Mutating a nanobody against ClpS

The target was the ATP-dependent Clp protease adapter protein ClpS from unclassified Spirulinaceae.

Target sequence: MSTKVLDKPSVVEKTSTIRKPAPRYRVLLHNDDFNSMEYVVQTLMKTVAGLTQPQAVSIMMEAHNSGIALVITCALEHAEFYCETLCNHGLTSTIEPDE

Starting nanobody, numbered sequentially rather than by an antibody scheme: QVKLQESGGGLVQPGESLTLSCAVSVRDFNIGIMGWYRQAPGKQREMVASIYYDGRTKYLDSVKGRFTVSRDNTKNTVKLQMNSLKPEDTAIYYCNAQVRRRGPRYNYWGQGTQVTVSS

Predicted structure:
Amino acid sequence: MSTKVLDKPSVVEKTSTIRKPAPRYRVLLHNDDFNSMEYVVQTLMKTVAGLTQPQAVSIMMEAHNSGIALVITCALEHAEFYCETLCNHGLTSTIEPDE
Amino acid sequence: QVKLQESGGGLVQPGESLTLSCAVSVRDFNIGIMGWYRQAPGKQREMVASIYYDGRTKYLDSVKGRFTVSRDNTKNTVKLQMNSLKPEDTAIYYCNAQVRRRGPRYNYWGQGTQVTVSS
């Protein structure tokens, strides 16, 4: 079965055919030998709005098992805030460009 | 601009040794943490060894006693001495540097170097 999608008007896309993507950044959590797993989970939840406990546990376990875990991908200003806040609470966090 | 260049990978037999080296090009910054991660096909990237500016080290449990990480803070190089290599050590090894820039700590990666331990 063939399905055809009607082409949308491309006037806007044509006027921005060489467009720069908005920069996004990954916020990373690195393994930590000093803080308890519970503290790490609580700190993640307090720092990153909307992060659920199962998500925070998953992030903490990945950092523990692999040494590094993705916390969230977001705009640079937010990524810098999250990274600094996690570090101020004694965790090891870094940021890097997404892609 | 921060650039990382790995070298020293290759094909070896079980029980043999390799030394990986990474030169980190950076001006006017201290590199707080340098290290080595690895990724085998179909698996997540995992930390193998990391070393702080002050010389503290961390190791993946399965490599403790076999691998040794060291750094030269003057040259901004990090090395990984890999002894008693096993087929399960086969992976692409990535150099990693964590650099503080006016507040947040930025994470940088090299392009990777292949280590293959024949089974």

All structures and effects on binding were computational predictions, not measurements.

Trial 1 changed the starting nanobody, the initial baseline, by Y to R at position 52, D to R at 54, Y to E at 106 and N to D at 107. The mutant looked like a step backward in the prediction, and it could not be placed reliably on the target. Binder Y52 and D54 had made no stable contact, but in the CDR3 loop, Y106 had hydrogen-bonded to target E80 and N107 to target E96. Putting acids opposite those glutamates probably caused repulsion, although no mutation was isolated.

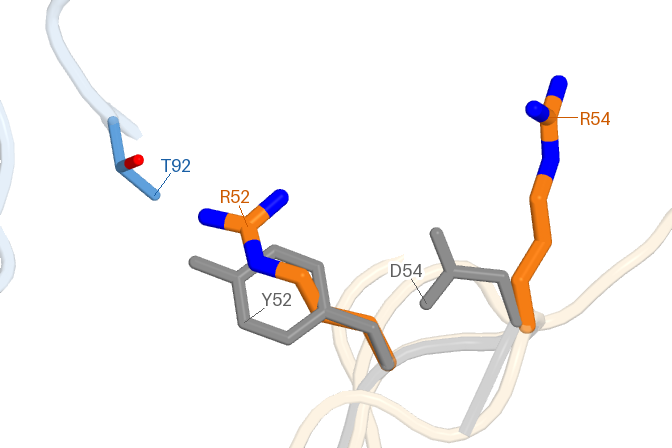
D to R at 54 and Y to R at 52, overlaid on the baseline pose near target T92, with old side chains gray, new ones orange and target residues blue. Each close-up shows one of several predicted models, with close polar atoms joined by dashes; the text goes by what most predictions agree on, which may be fewer bonds.

Trial 2 combined P to E at position 104, R to K at 105, Y to E at 106 and N to D at 107. Together they made predicted binding far weaker, leaving no convincing complex. Binder P104 had rested against target E80, E84 and I95, while the backbone at 105 and 107 had paired with that of target I95. The mutations concentrated negative charge in a segment facing an already acidic surface, a likely mismatch.

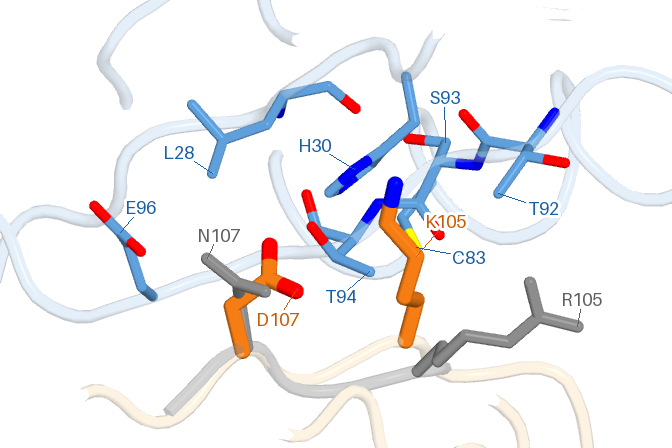
R to K at 105 and N to D at 107, overlaid near target L28, H30, T94 and E96.

Trial 3 was Y to H at position 106. Under this mutation, predicted affinity went down sharply, and the binder's placement became uncertain. The tyrosine had both lain against target I95 and reached target E80 with a hydrogen bond. Histidine is smaller and more polar, and it may have done neither job well.

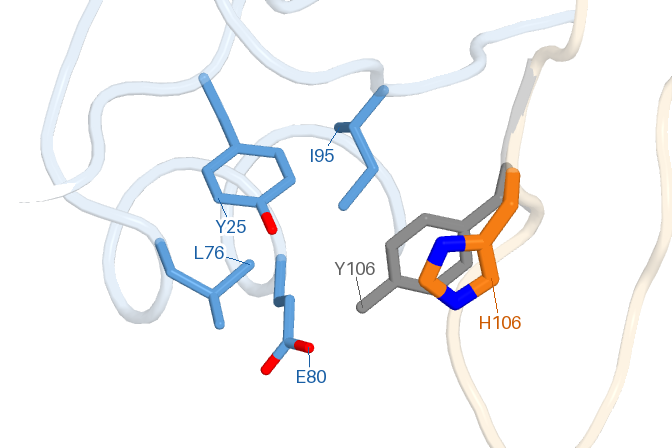
Y to H at 106, overlaid among target Y25, L76, E80 and I95.

Trial 4 introduced R to G at position 102, R to S at 105, Y to W at 106 and Y to F at 108. This mutant looked like a large predicted improvement and became the baseline. Binder W106 gave up the hydrogen bond to target E80 but spread across target Y25, L76, I95 and E96. Binder S105 kept the backbone bond to target I95 while losing contact with T94, and positions 102 and 108 had no lasting contact before or after. Hydrogen bonds from binder Y37 to target H30 and binder Q44 to target E62 disappeared. A broad indole ring covering a mostly hydrophobic patch was a plausible explanation, but the gain belonged to the whole set.

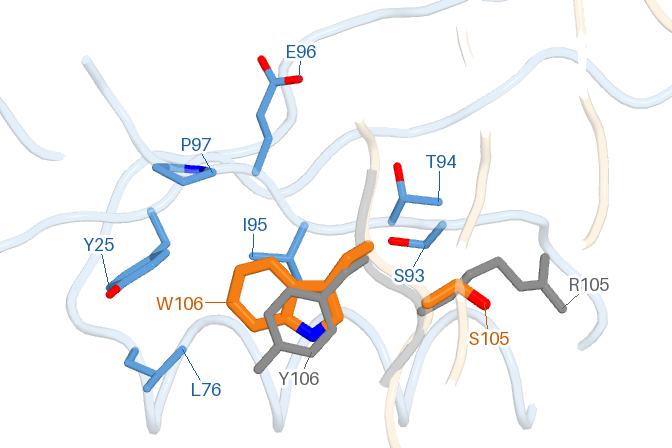
Y to W at 106 and R to S at 105, with target Y25, L76, T94, I95 and E96.

Trial 5 was N to D at position 107 alone. It made predicted binding much weaker, with no dependable pose. The asparagine had packed against target L28 and T94 and hydrogen-bonded to target E96. Aspartate has nearly the same shape, but it replaces a hydrogen-bond donor with a negative charge, which probably turned E96 from a partner into a source of repulsion.

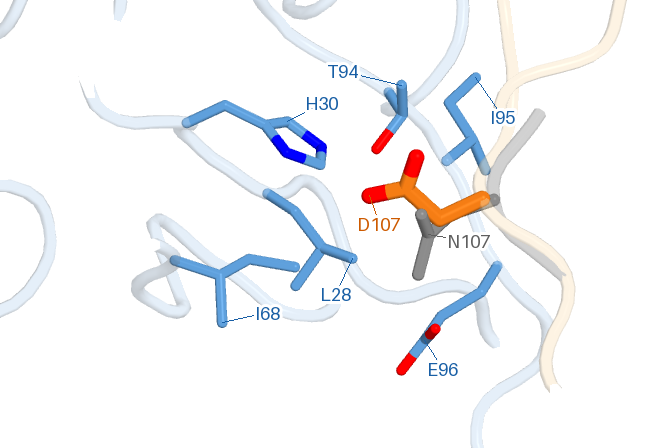
N to D at 107, overlaid beside target L28, H30, T94 and E96.

Trial 6 paired S to R at position 105 with N to H at 107. Under this pair, computed affinity fell steeply, and no clear binding mode emerged. Arginine at 105 had supported the backbone bond to target I95 in the starting design, so suspicion fell more on the histidine, whose ring may have fitted poorly between target L28, T94 and E96.

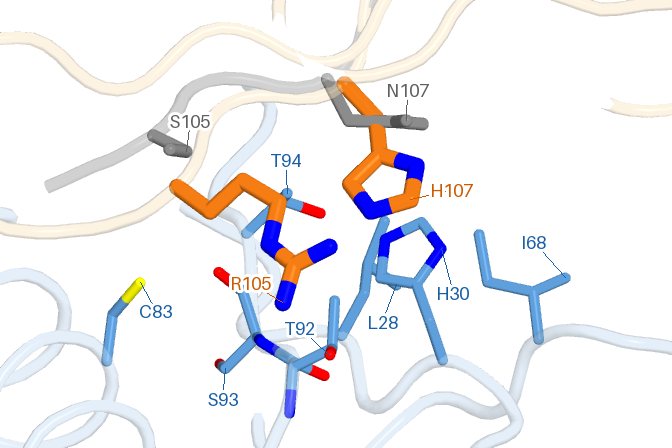
N to H at 107 and S to R at 105, overlaid near target L28, H30, S93 and T94.

Trial 7 paired K to R at position 58 with N to D at 107. The modelled mutant looked like a long step backward and had no reliable placement. Binder K58 had formed a salt bridge with target D33, which arginine could in principle preserve. The aspartate had already been damaging alone, and the conservative change at 58 did not rescue it.

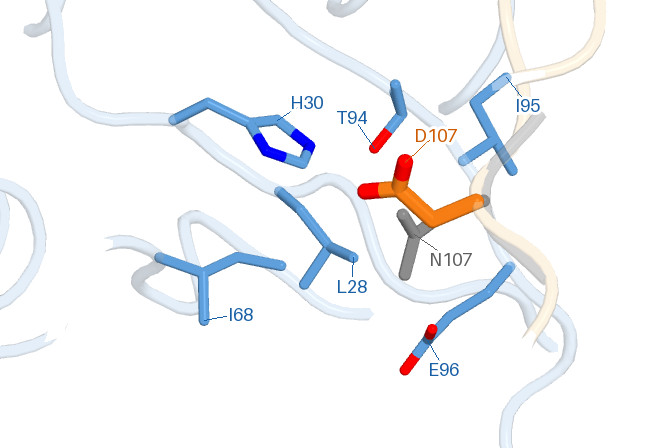
N to D at 107, overlaid among target L28, I68, T94, I95 and E96.

Trial 8 was S to G at position 105. It made modelled binding far weaker and left the pose unresolved. The serine's only steady contact had been a backbone hydrogen bond with target I95, which glycine can also make, so the contacts did not explain the loss. Glycine is more flexible than either serine or the original arginine, and may have loosened this stretch of CDR3.

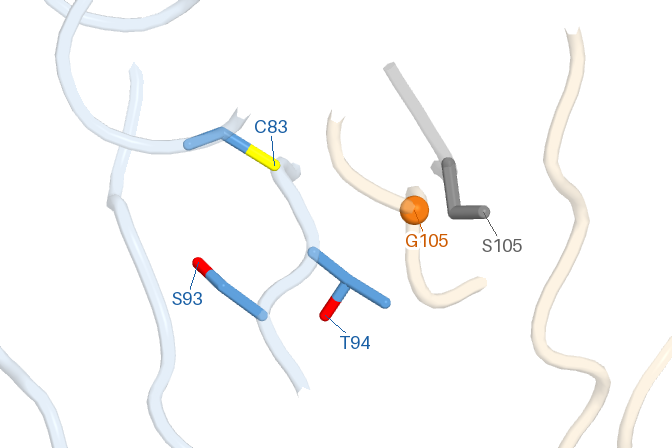
S to G at 105, overlaid near target C83, S93 and T94.

Trial 9 was Y to R at position 52. With it, predicted affinity went up, and the mutant became the baseline. Neither side chain touched the target consistently, so no direct contact accounted for the gain. Elsewhere, binder Y37 gained packing against target G67, and binder W106 against target P97. The added positive charge may have suited the acidic target at a distance.

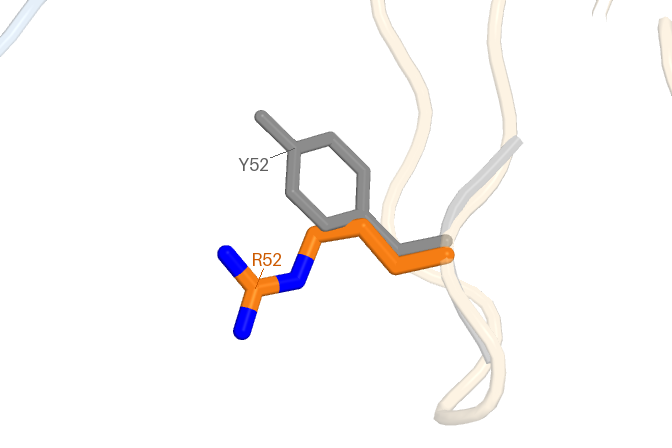
Y to R at 52, with no target residue near enough to be drawn.

Trial 10 brought K to R at position 58, G to A at 103, P to W at 104 and N to R at 107. The mutant looked like a major setback in the prediction, without a trustworthy complex. Binder K58 and G103 had only grazed the target, whereas P104 had sat against target E80, C83, E84 and I95, and binder N107 had bonded to target E96. Much larger residues may have crowded these closer sites, though the effects could not be separated.

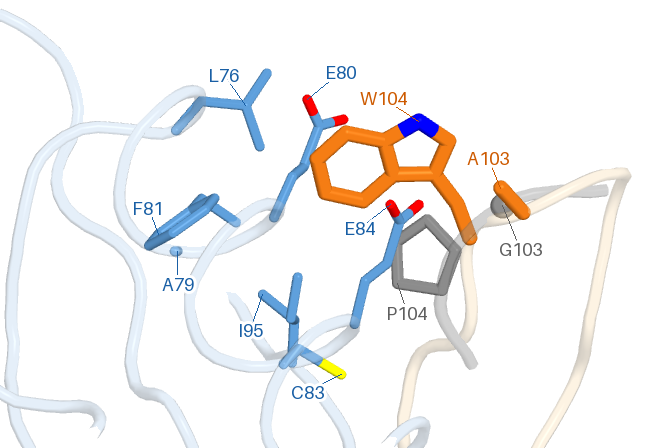
P to W at 104 and G to A at 103, overlaid against target E80, C83, E84 and I95.

Trial 11 combined G to L at position 103, P to E at 104, S to A at 105 and N to L at 107. These made predicted binding much weaker, and the pose was again uncertain. Leucine's side chain could not replace the asparagine's hydrogen bond to target E96, and glutamate at 104 would have faced target E80 and E84. Either could have contributed.

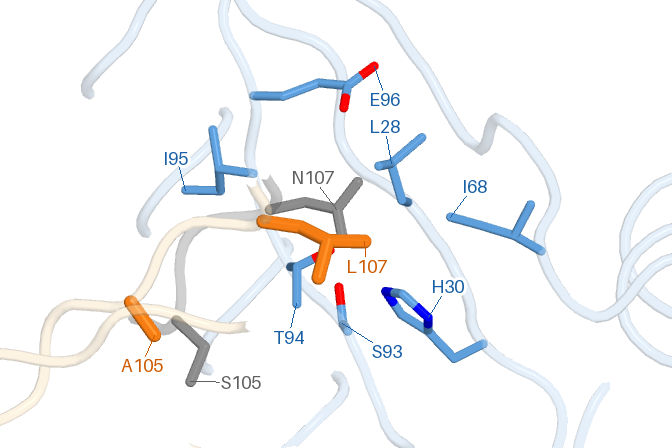
N to L at 107 and S to A at 105, overlaid near target L28, T94, I95 and E96.

Trial 12 paired Q to D at position 98 with W to H at 106. Under these mutations, expected affinity dropped heavily, with no well-defined complex. Binder Q98 had hydrogen-bonded to target H30 and packed against H30 and T94, contacts the shorter aspartate might have missed. Histidine at 106 offered less surface to target Y25, L76 and I95, consistent with its showing in trial 3.

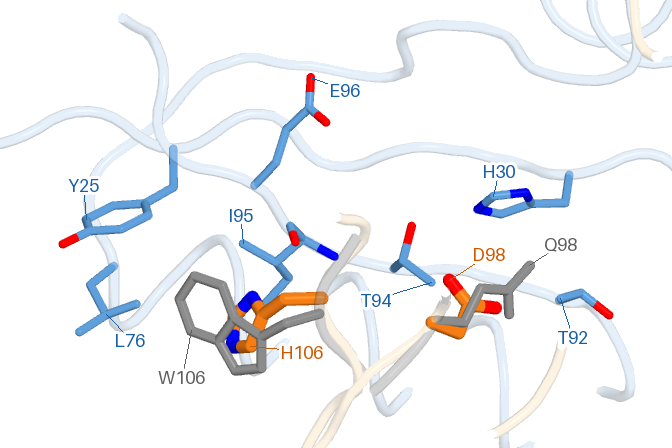
W to H at 106 and Q to D at 98, overlaid with target Y25, H30, L76, T94 and I95.

Trial 13 paired K to L at position 58 with P to I at 104. The mutant looked like a predicted improvement, and both mutations entered the baseline. Where the lysine had only brushed the target loop from N31 to D33, leucine settled against N31 and D33. Isoleucine kept the proline's contacts with target E80, E84 and I95, though not C83, while binder W106 lost packing against target E96 and P97. Closer nonpolar packing may have helped, but neither mutation could be credited alone.

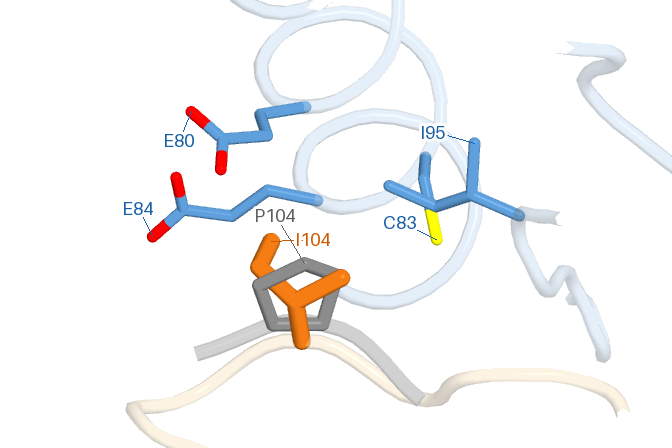
P to I at 104, with target E80, C83, E84 and I95.

Trial 14 paired N to W at position 96 with I to L at 104. This made computed binding far weaker, although the complex still formed in the model. Binder W96 pressed against target H30, which the asparagine had hardly reached, and binder Q98 lost its hold on that histidine. Binder L104 retained target E80 but lost E84 and I95. New contacts from binder I33, Y37 and S105 did not compensate. The tryptophan may have displaced Q98, or leucine's different branching may have fitted the target less closely.

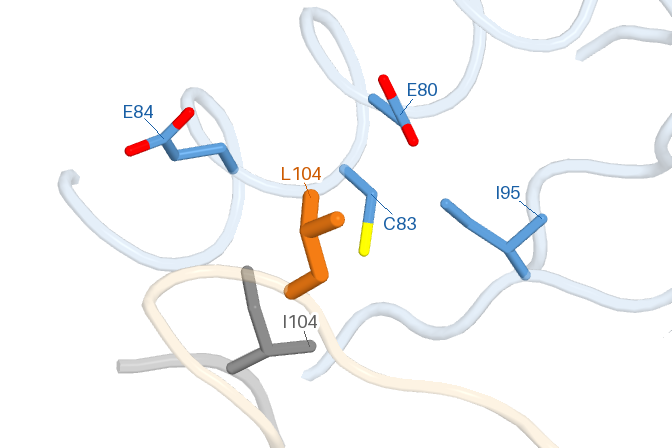
I to L at 104, with target E80, C83, E84 and I95.

Trial 15 introduced R to G at position 52, L to E at 58, I to E at 104 and W to E at 106. Under this set, predicted affinity fell a long way, and no credible pose remained. Glutamates would have faced target D33 from position 58, target E80 and E84 from 104, and the hydrophobic patch from 106. Charge repulsion and lost packing probably acted together.

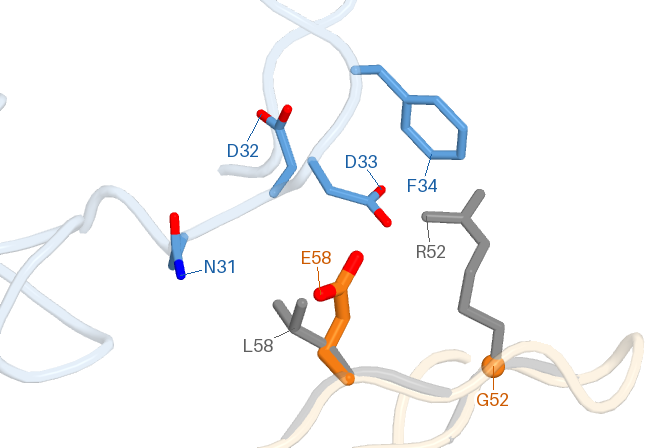
L to E at 58 and R to G at 52, overlaid near target N31, D32, D33 and F34.

Trial 16 paired R to M at position 56 with N to D at 107. The mutant looked like a step backward in the model, but kept a readable interface. Binder M56 packed against target F34, where the arginine had made no stable contact. Binder D107 kept the asparagine's packing and backbone bond and hydrogen-bonded to target H30 and T94, while binder Y37 also bonded to H30. However, the bond to target E96 gave way to a close approach of like charges, supporting the idea that repulsion there outweighed the added contacts.

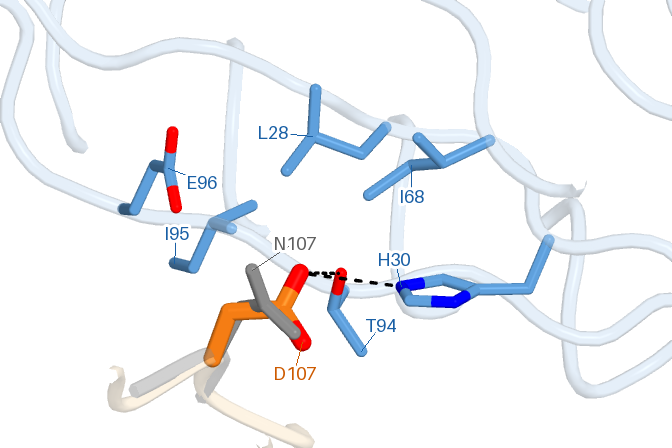
N to D at 107, with target L28, H30, T94, I95 and E96.

Trial 17 was Q to T at position 98. It made predicted binding stronger and was carried forward. Threonine kept the glutamine's packing against target T94 but let go of target H30, and binder R52 gained a hydrogen bond to target T92. Binder L58, N107 and W109 lost packing against target N31, T94 and I68, respectively. The shorter side chain may have let the nanobody settle differently, though the contacts explained the gain only in part.

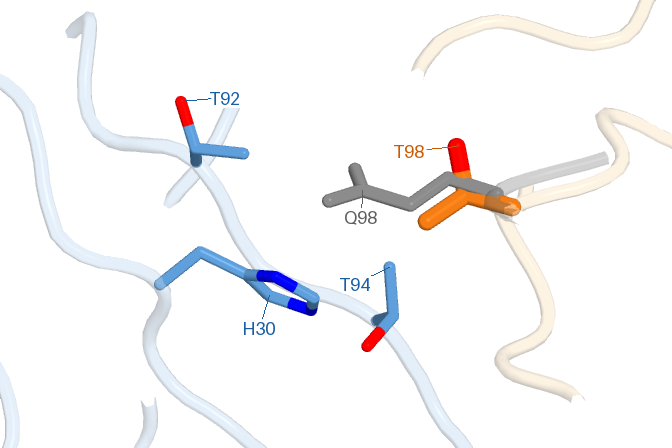
Q to T at 98, with target H30, T92 and T94.

That mutant was the best design overall, with a confidently modelled interface and far better predicted binding than the start. It carried R52, L58, T98, G102, I104, S105, W106 and F108.

Final nanobody: QVKLQESGGGLVQPGESLTLSCAVSVRDFNIGIMGWYRQAPGKQREMVASIRYDGRTLYLDSVKGRFTVSRDNTKNTVKLQMNSLKPEDTAIYYCNATVRRGGISWNFWGQGTQVTVSS

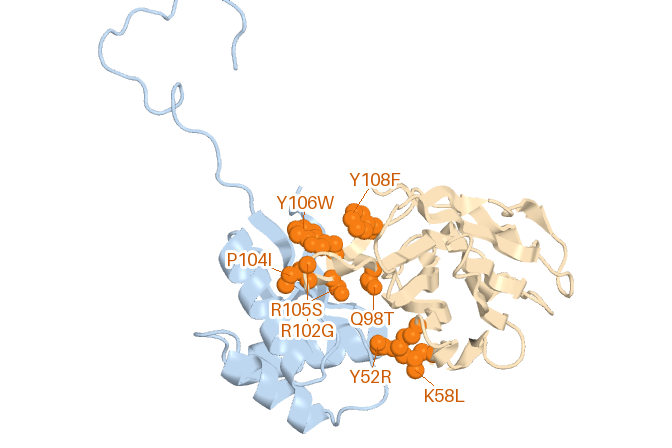
The final complex, with the target pale blue, the binder pale orange and side chains that differ from the start as orange spheres.

The predictions favored a binder whose CDR3 backbone paired with target I95 through positions 105 and 107. Serine served at 105, and asparagine at 107 supplied a small, neutral donor for target E96. Around them, the best design placed a large aromatic, W106, on target Y25, L76 and I95, a branched nonpolar I104 against target E80 and I95, and a compact T98 against target T94. In CDR2, the predictions favored arginine at 52, which finally reached target T92, and accepted leucine at 58 against target D33. The framework completed the interface, with binder Y37 on target G67 and I68, the binder M47 backbone bonded to target S66, and binder W109 bonded to target E96.

The predictions disfavored aspartate at 107, histidine at 106 and glycine at 105, each tested alone. With less certainty about the cause, they also disfavored combinations containing other replacements for N107, tryptophan at 96, leucine or tryptophan at 104, or acids at 58, 98, 104 or 106 facing this acidic target.